# Design review: a minibinder for a NUDIX hydrolase

Target, a NUDIX hydrolase from the Terrabacteria group: MKRSSGILLWKKENNQYYVLLTHFGGPYWDKLDKGAWSVQKGLVESNEKVLNAAIRESSEETNLILNNKIDYLASKKVSNNKLVIMFESYFDGDIFNFKSNNFTLEWPPKSGSIKEFPEMDKIKWFTLEEALTYINPSQTFFIKRLKEKLSLKDQNN

Starting binder, 86 residues: MEESEDERDLLDRLSEFADRVGDPGLRRYVDEFRAALREYRRTGDKAPARRAFAEFALYYFSEDFPDYPPHLDAVIRAIEIDFLDA

Here is the predicted structure of the unmutated complex.
């Protein structure tokens, strides 16, 4: 089974929880908004520890520096033979230095022209409820699990 | 309320893996999770069991264990689904 991993970043402001999402880059996603946002995640490479892959993907897709502890959130089988392992971490730093790695694509299709696009082209804080609407549907599970986890934390505090 | 036979079997498989690898930390996390799950069944309070499982999972996914069995991820996922998800 192939593994992907990532880190769902969150903060609390004005008694409300927010999650940090990035928008899919490239011309197929450029005009889309709802369902076009994602947690920063990617494939776990050969001989790479799952947590290390999550940290690497977060850095590659955002250029953010994480300073808080990283905890396990949940895992989900999201397609045939693919498991996603999600961690979570508190993050309240600014996102001014956001920068994503790039990919290449022949664009327009059948043009012979190869162009370069960012993997993620925008970054934004969403409330938990907004995130349920805007995140790619394959990932809403992780928003729901974070919401549950944060609700349990509040009950015990 | 007691563990089901299926819960006990899955947790026993994790303990056997920890013993085979010889990692006392992994064994300790499994033991702590089993205890927290019993407390969850007694009180209905899910939070300690969620925390204990998350500690185990963080350790498991942050380490590189020799002779990794290909099905162990599925066992861990089944424990998460069957024991902690309502």
């Amino acid at each position: 089974m192939k593994r992907s991993s990532g880190i769902l970043l969150w903060k609390k402001e004005n008694n409300q929880y927010y999650v940090l999402l990035t928008h899919f880059g490239g011309p197929y996603w450029d005009k889309l908004d709802k369902g076009a946002w994602s947690v920063q995640k990617g494939l776990v490479e050969s001989n790479e520890k799952v947590l290390n892959a999550a940290i690497r993907e977060s850095s590659e897709e955002t250029n953010l520096i994480l300073n808080n502890k990283i905890d396990y959130l949940a895992s989900k089988k999201v397609s045939n033979n693919k498991l996603v392992i999600m961690f979570e971490s508190y993050f309240d730093g600014d996102i001014f230095n956001f920068k994503s790695n790039n990919f290449t694509l022949e664009w327009p299709p059948k043009s012979g022209s190869i162009k370069e696009f960012p993997e993620m082209d925008k970054i934004k804080w969403f409330t938990l409820e907004e995130a349920l609407t805007y995140i790619n549907p394959s990932q809403t599970f992780f928003i729901k699990r974070l919401k549950e986890k944060l609700s349990l934390k509040d009950q015990n505090n | 309320m007691e563990e089901s036979e299926d819960e006990r079997d899955l947790l026993d498989r994790l303990s056997e893996f920890a013993d085979r690898v010889g990692d006392p930390g992994l064994r300790r996390y499994v033991d702590e999770f089993r205890a927290a799950l019993r407390e969850y069944r007694r009180t209905g309070d899910k939070a300690p069991a969620r925390r204990a499982f998350a500690e185990f999972a963080l350790y498991y996914f942050s380490e590189d264990f020799p002779d990794y069995p290909p099905h162990l991820d599925a066992v861990i996922r089944a424990i998460e689904i069957d024991f902690l998800d309502a």

The site spans target strand residues Tyr72, Leu83, Ile85 and Phe87 and helical residues Val50 and Leu51, along with the charged Arg3, Lys49, Arg145 and Glu148. The starting binder engages it mainly through helices 3 and 4. All structures and effects on binding here are computed from structure predictions rather than measured. Mutations are always in the binder, and each variant is built on and compared with the reference, the best design so far.

1. In the model, p.Ala57Val/p.Glu80Ala appears to compromise binding severely. In the reference, binder Ala57 (helix 3) and Glu80 (helix 4) both rest against target Tyr72, and Glu80 also hydrogen-bonds to it and forms a salt bridge with target Arg145. Alanine can make neither polar contact, and valine may crowd the ring. The variant cannot be placed reliably, so the cause is unresolved, and the starting design remains the reference.

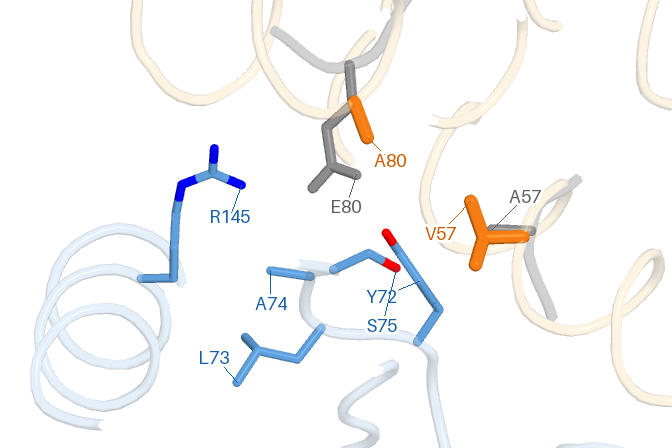
Mutations p.Glu80Ala/p.Ala57Val overlaid on the reference pose, with old side chains gray, new ones orange, and target residues including Tyr72, Ser75 and Arg145 blue. Throughout, dashed lines are the polar contacts of just the one model drawn; only those that persist from model to model count as bonds in the text.

2. The predicted complex bearing p.Ala54Val/p.Glu63Arg is likely far looser than the reference complex, and both mutations are dropped. Binder Ala54 in helix 3 lies against target Tyr72, while loop residue Glu63 only grazes target Lys49. No dependable pose emerges. A branched side chain may fit poorly beside the ring, or the arginine may repel the lysine.

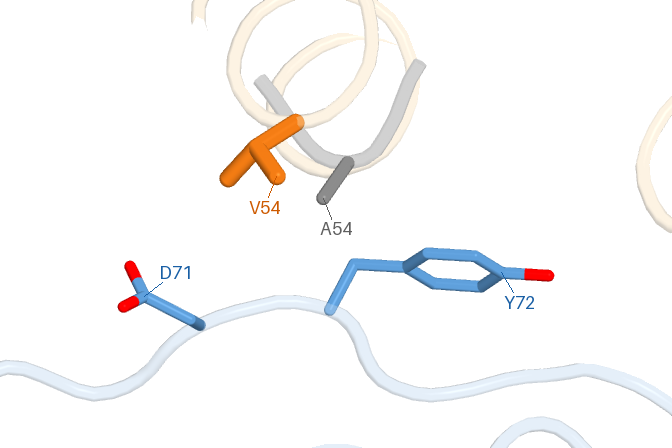
Mutation p.Ala54Val beside target Asp71 and Tyr72.

3. Following p.Arg77Val/p.Glu80Tyr, the binder is expected to hold the target much less tightly, so the reference stands. Binder Arg77 in helix 4 has no steady contact to lose, whereas tyrosine at 80 removes the charge that pairs with target Arg145. That makes position 80 the likelier cause, though the variant's placement is too uncertain to check.

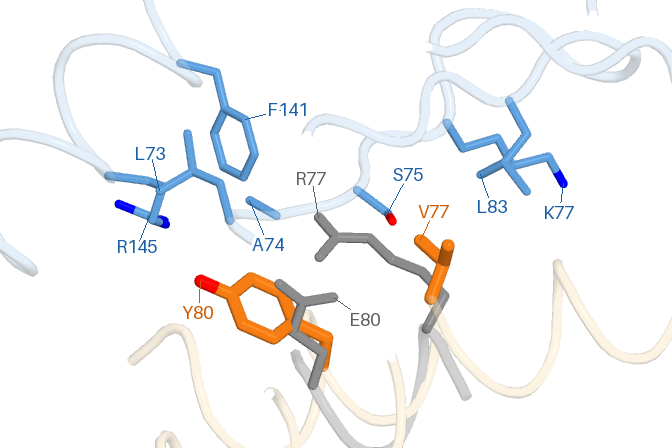
Mutations p.Glu80Tyr/p.Arg77Val with target Ser75, Lys77, Leu83, Phe141 and Arg145.

4. On this prediction, p.Phe61His/p.Glu80Pro would make binding far weaker, and neither mutation is kept. Binder Phe61 in helix 3 nestles among target Val50, Tyr72, Ile85 and Phe87, a hydrophobic setting that probably suits polar histidine poorly. Proline gives up the Glu80 side-chain bonds and may distort helix 4. The model offers no trustworthy complex to separate these effects.

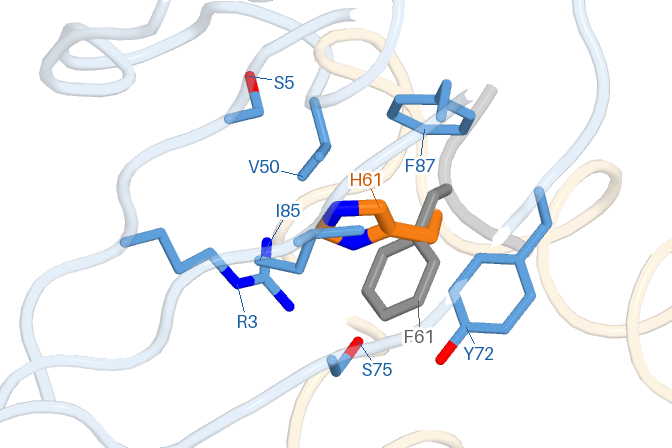
Mutation p.Phe61His overlaid on the reference pose among target Val50, Tyr72, Ile85 and Phe87.

5. Variant p.Leu58Met/p.Asp73Leu is modelled as a badly compromised binder and is set aside. In the reference, binder Leu58 (helix 3) contacts target Phe87, while Asp73 (helix 4) pairs with target Arg3 and touches Leu83. The variant has no well-defined docking. Leucine cannot keep the salt bridge, and flexible methionine may fit Phe87 less snugly.

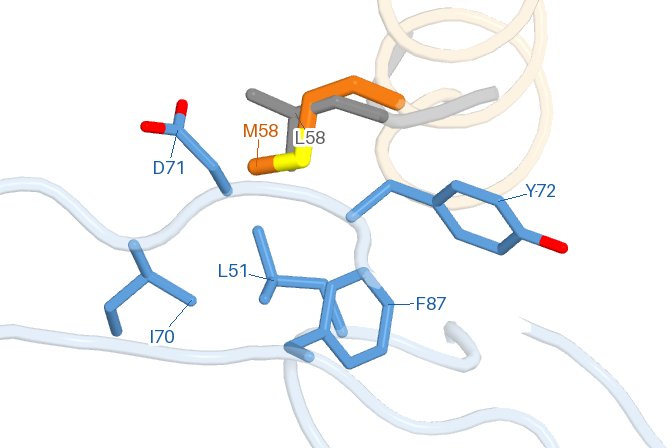
Mutation p.Leu58Met near target Leu51, Tyr72 and Phe87.

6. By computation, p.Phe61Tyr/p.Arg77His appears to boost binding, and the variant becomes the reference. Binder Tyr61 keeps the phenylalanine's hydrophobic partners and its backbone hydrogen bonds with target Val50 and Leu51. Unlike the arginine, binder His77 lies against target Lys76, Lys77 and Leu83 and hydrogen-bonds to the Lys77 backbone. Binder Arg50, Glu80 and Ile81 also gain packing against target Arg145, Ala74 and Phe141, respectively. The compact histidine ring seems to suit this strand, but either mutation could contribute.

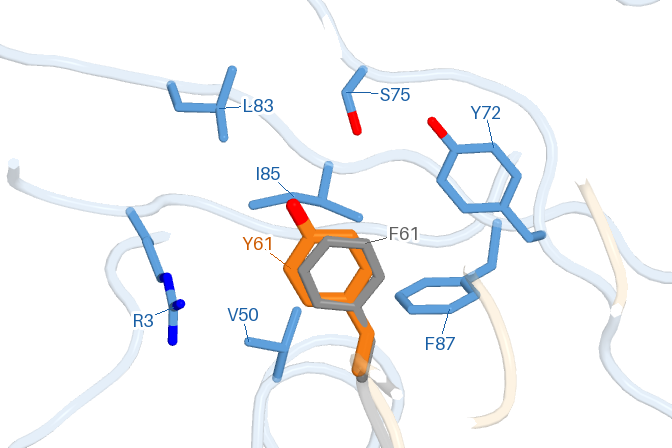
Mutation p.Phe61Tyr among target Val50, Tyr72, Ile85 and Phe87.

7. The modelled complex with p.Glu2Lys/p.Ser15Gln/p.Ala74Leu is likely tighter than the reference complex, and all three mutations carry forward. Binder positions 2 (loop) and 15 (helix 1) make no lasting target contact before or after. In helix 4, Leu74 just brushes target Met1, where alanine had no steady partner. So marginal a contact does not explain the gain.

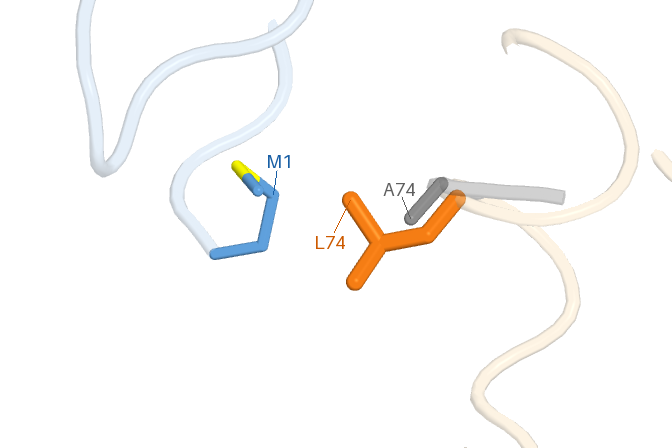
Mutation p.Ala74Leu beside target Met1.

8. Following p.Leu58Lys/p.Glu63Trp, the binder is predicted to bind far less tightly, and the pair is discarded. Lysine puts a charge where binder Leu58 meets target Phe87, plausibly at a cost in desolvation. Tryptophan adds bulk to a loop position that only skims target Lys49. Without a credible pose, neither explanation can be confirmed.

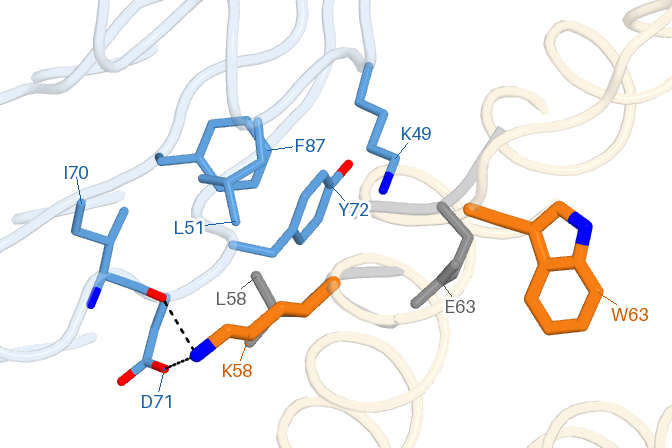
Mutations p.Leu58Lys/p.Glu63Trp with target Lys49, Leu51, Tyr72 and Phe87.

9. On this prediction, p.Glu63Ala/p.Ile81Glu would make binding stronger, giving a new reference. Binder position 63 still only grazes target Lys49, and Glu81 in helix 4 gives up the isoleucine's contact with target Phe141. Elsewhere, binder His77 gains a hydrogen bond to target Ser75, and Glu80 gains one to that residue's backbone and settles against target Tyr72. Binder Asp85 escapes the like charge of target Glu148. These indirect shifts may outweigh the lost contacts of binder Tyr60 with target Arg3 and binder Asp73 with target Leu83.

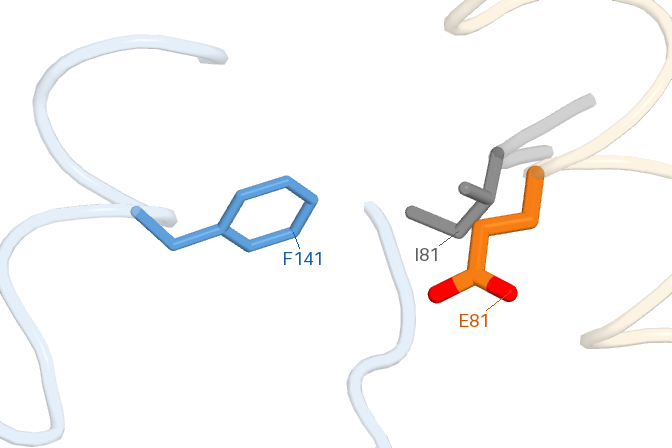
Mutation p.Ile81Glu near target Phe141.

10. Variant p.Leu74Ala/p.Glu80Ser behaves in the model as a much poorer binder, leaving the reference unchanged. Binder Ser80 still hydrogen-bonds to target Tyr72 and the Ser75 backbone, but loses the Arg145 salt bridge and the packing against target Tyr72 and Ala74. Binder position 74 loses target Met1, and His77 loses its bond to target Ser75. A new salt bridge from binder Glu81 to target Lys76 apparently cannot compensate.

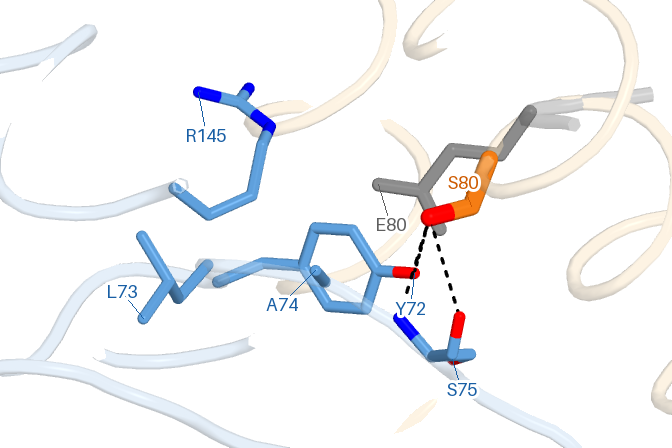
Mutation p.Glu80Ser with target Tyr72, Ala74, Ser75 and Arg145.

11. In the calculation, p.Phe65Leu/p.Phe83Ile appears to boost binding, and both mutations join the reference. Neither binder position 65 (loop) nor 83 (helix 4) steadily touches the target with either side chain, so the contacts leave this result unexplained. Smaller aliphatic residues might alter the binder's own packing.

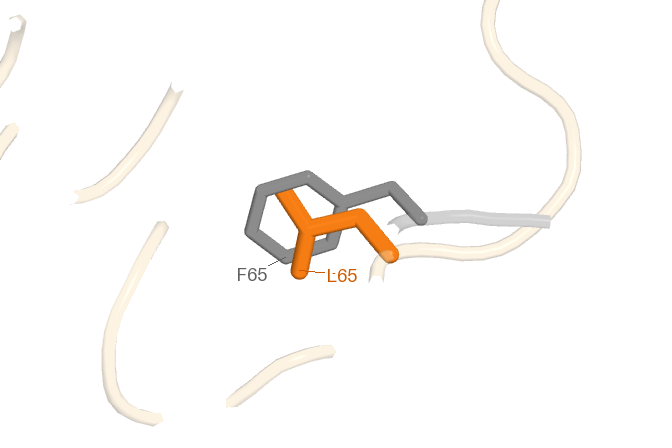
Mutation p.Phe65Leu, with no target residue close enough to draw.

12. The predicted complex bearing p.Ala54Ile/p.Leu74Trp is likely looser than that of the reference, which is retained. Binder Ile54 still meets target Tyr72, and Trp74 spreads beyond target Met1 to Lys77 and the stretch from Asn80 to Leu83. Binder Leu58 also reaches target Asp71. The added contacts do not account for the decline, although extra bulk at either position may strain the fit.

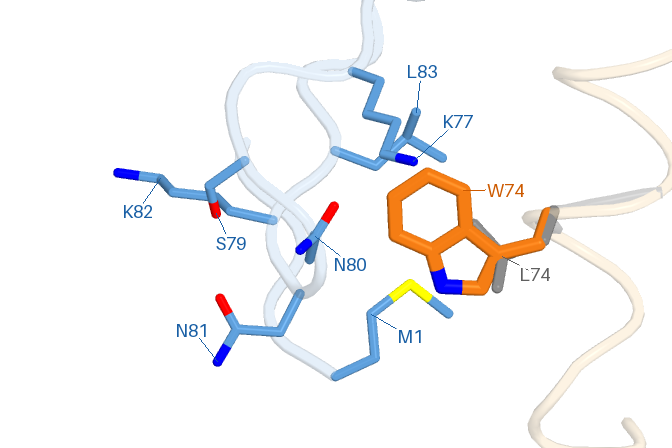
Mutation p.Leu74Trp with target Met1, Lys77 and Ser79 through Leu83.

13. Following p.Ala57Tyr/p.Ser62Tyr, the binder is expected to grip far less tightly, and neither mutation is adopted. In the reference, these small helix 3 residues sit against target Tyr72 and Leu51, respectively. The model finds no convincing placement for the variant, perhaps because the added rings keep the helix from approaching the surface.

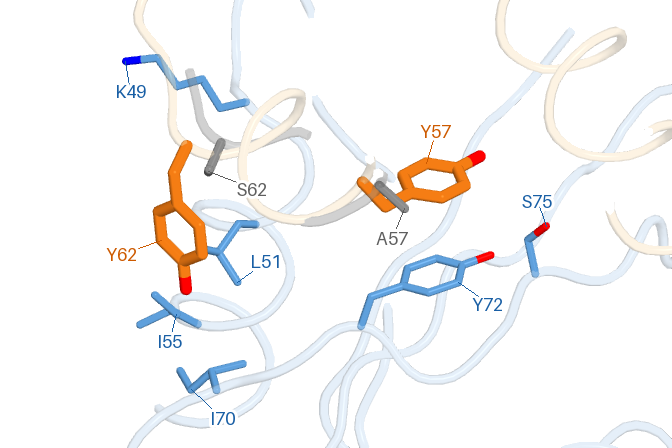
Mutations p.Ser62Tyr/p.Ala57Tyr overlaid on the reference pose near target Lys49, Leu51 and Tyr72.

14. On this prediction, p.Tyr61Phe/p.Leu74Glu would make binding weaker, so the reference holds. Binder Phe61 keeps the backbone bonds and most of the packing but loses target Phe87, while Glu74 still touches target Met1. Binder His77 and Glu80 lose their hydrogen bonds to target Ser75. Tyrosine may help seat the binder, but the accompanying mutation prevents crediting its hydroxyl alone.

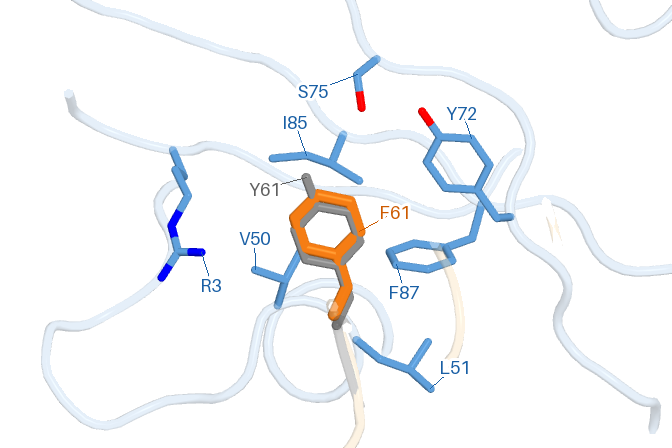
Mutation p.Tyr61Phe among target Val50, Tyr72, Ser75, Ile85 and Phe87.

15. Variant p.Leu58Ser/p.Glu80Trp is modelled as a compromised binder and is not carried forward. Binder Ser58 trades target Phe87 for contact with Asp71 and a hydrogen bond to the Tyr72 backbone. Binder Trp80 leans on target Arg145 without any of the glutamate's polar bonds. Binder Phe53 and Ala54 leave target Tyr72 as Ala63 and Tyr68 engage target Lys49, suggesting a shifted, less favorable seating.

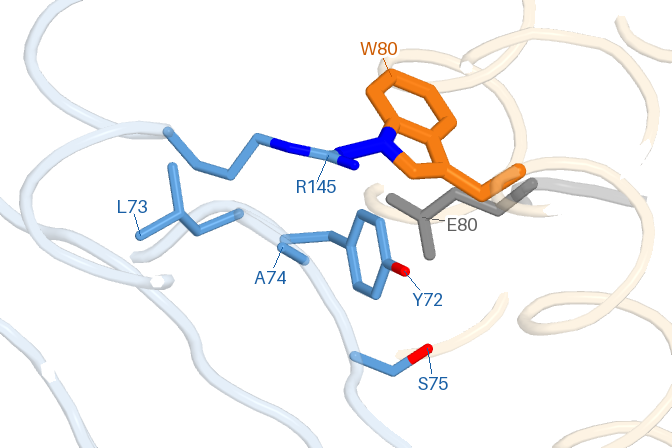
Mutation p.Glu80Trp with target Tyr72, Ser75 and Arg145.

16. As computed, p.Ala54Met/p.Asp73Ile appears to compromise binding, and the reference stays. Binder Met54 keeps contact with target Tyr72. Binder Ile73 lies against target Arg3 and Leu83 but forfeits the Arg3 salt bridge, and Glu80 loses contact with target Ala74. Nonpolar packing may be a poor substitute for the charge pair, though the larger residue at 54 could also be responsible.

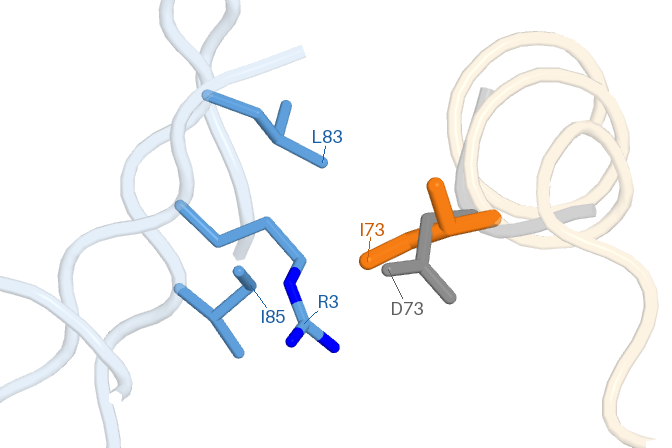
Mutation p.Asp73Ile beside target Arg3, Leu83 and Ile85.

17. The modelled complex with p.Arg13Glu/p.Ile76Val is likely tighter, and this variant takes over as the reference. Binder positions 13 (helix 1) and 76 (helix 4) have no persistent target contact in either design, so the interface offers no direct explanation. A more negative binder might complement the site's lysines and arginines.

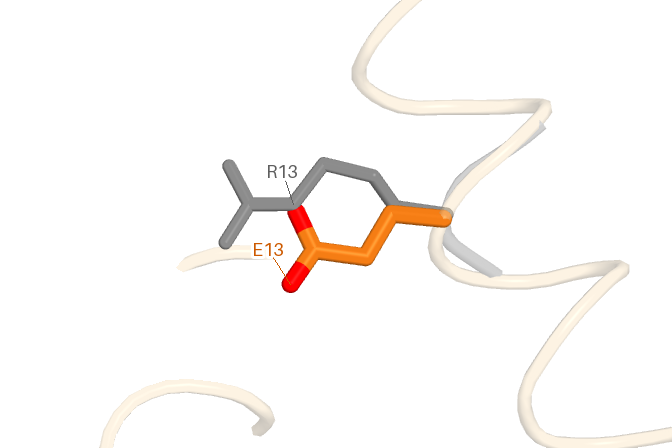
Mutation p.Arg13Glu, with no target residue within drawing range.

18. Following p.Gly25Ala/p.Pro70Gln, the binder is predicted to bind about as tightly as the reference, which is kept. Binder position 25 in helix 2 has no steady target partner either way, and Gln70 in helix 4 loses only the proline's glancing touch on target Met1. This is consistent with both positions being peripheral.

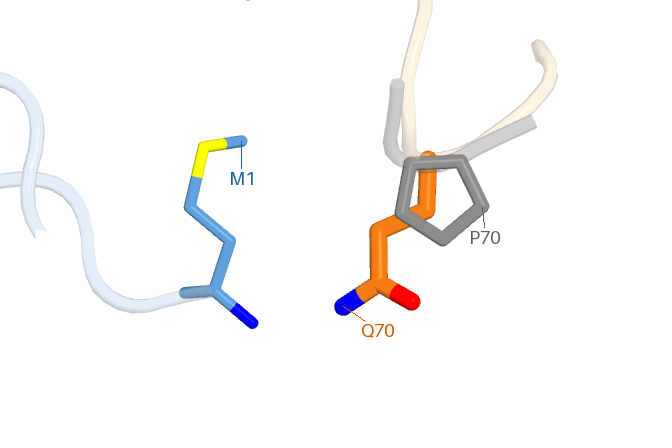
Mutation p.Pro70Gln near target Met1.

The best design overall is variant 17: MKESEDERDLLDELQEFADRVGDPGLRRYVDEFRAALREYRRTGDKAPARRAFAEFALYYYSADLPDYPPHLDLVVHAIEEDILDA

It combines the mutations of variants 6, 7, 9, 11 and 17. Its interface is modelled with confidence, and it is predicted to bind far better than the starting design.

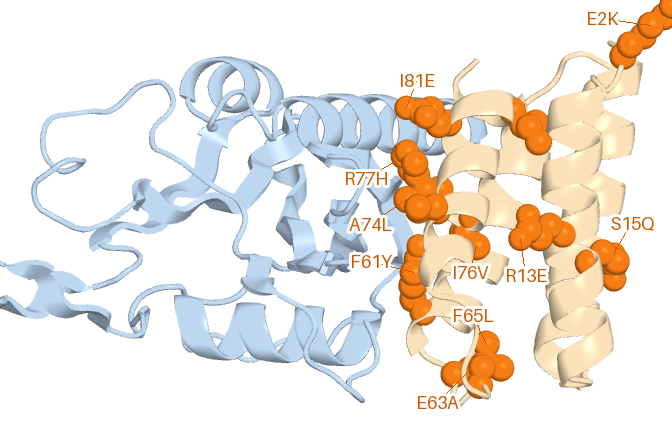
The whole final complex, with the target pale blue, the binder pale orange, and side chains that differ from the start as orange spheres.

For this target, the predictions favor a hydrophobic face on binder helix 3 and a largely polar one on helix 4. On helix 3, they favor an aromatic residue at 61, preferably tyrosine, among target Val50, Tyr72, Ile85 and Phe87, with Leu58 against target Phe87. Binder Phe53, Ala54 and Ala57 cover target Tyr72, a small Ser62 meets target Leu51, and loop residue Asp64 pairs with target Lys49. On helix 4, they favor Glu80 linking target Tyr72, Ser75 and Arg145, His77 along target Ser75 to Lys77, and Leu74 on target Met1. Binder Asp73 and Asp85 supply acids for target Arg3 and Arg145, respectively.

The predictions disfavor replacing binder Glu80 or Leu58, making 73 hydrophobic, and enlarging 54, 57 or 62. Because mutations always come in groups, these preferences are inferences, best supported at position 80, where every variant lacking the glutamate is predicted to bind more weakly.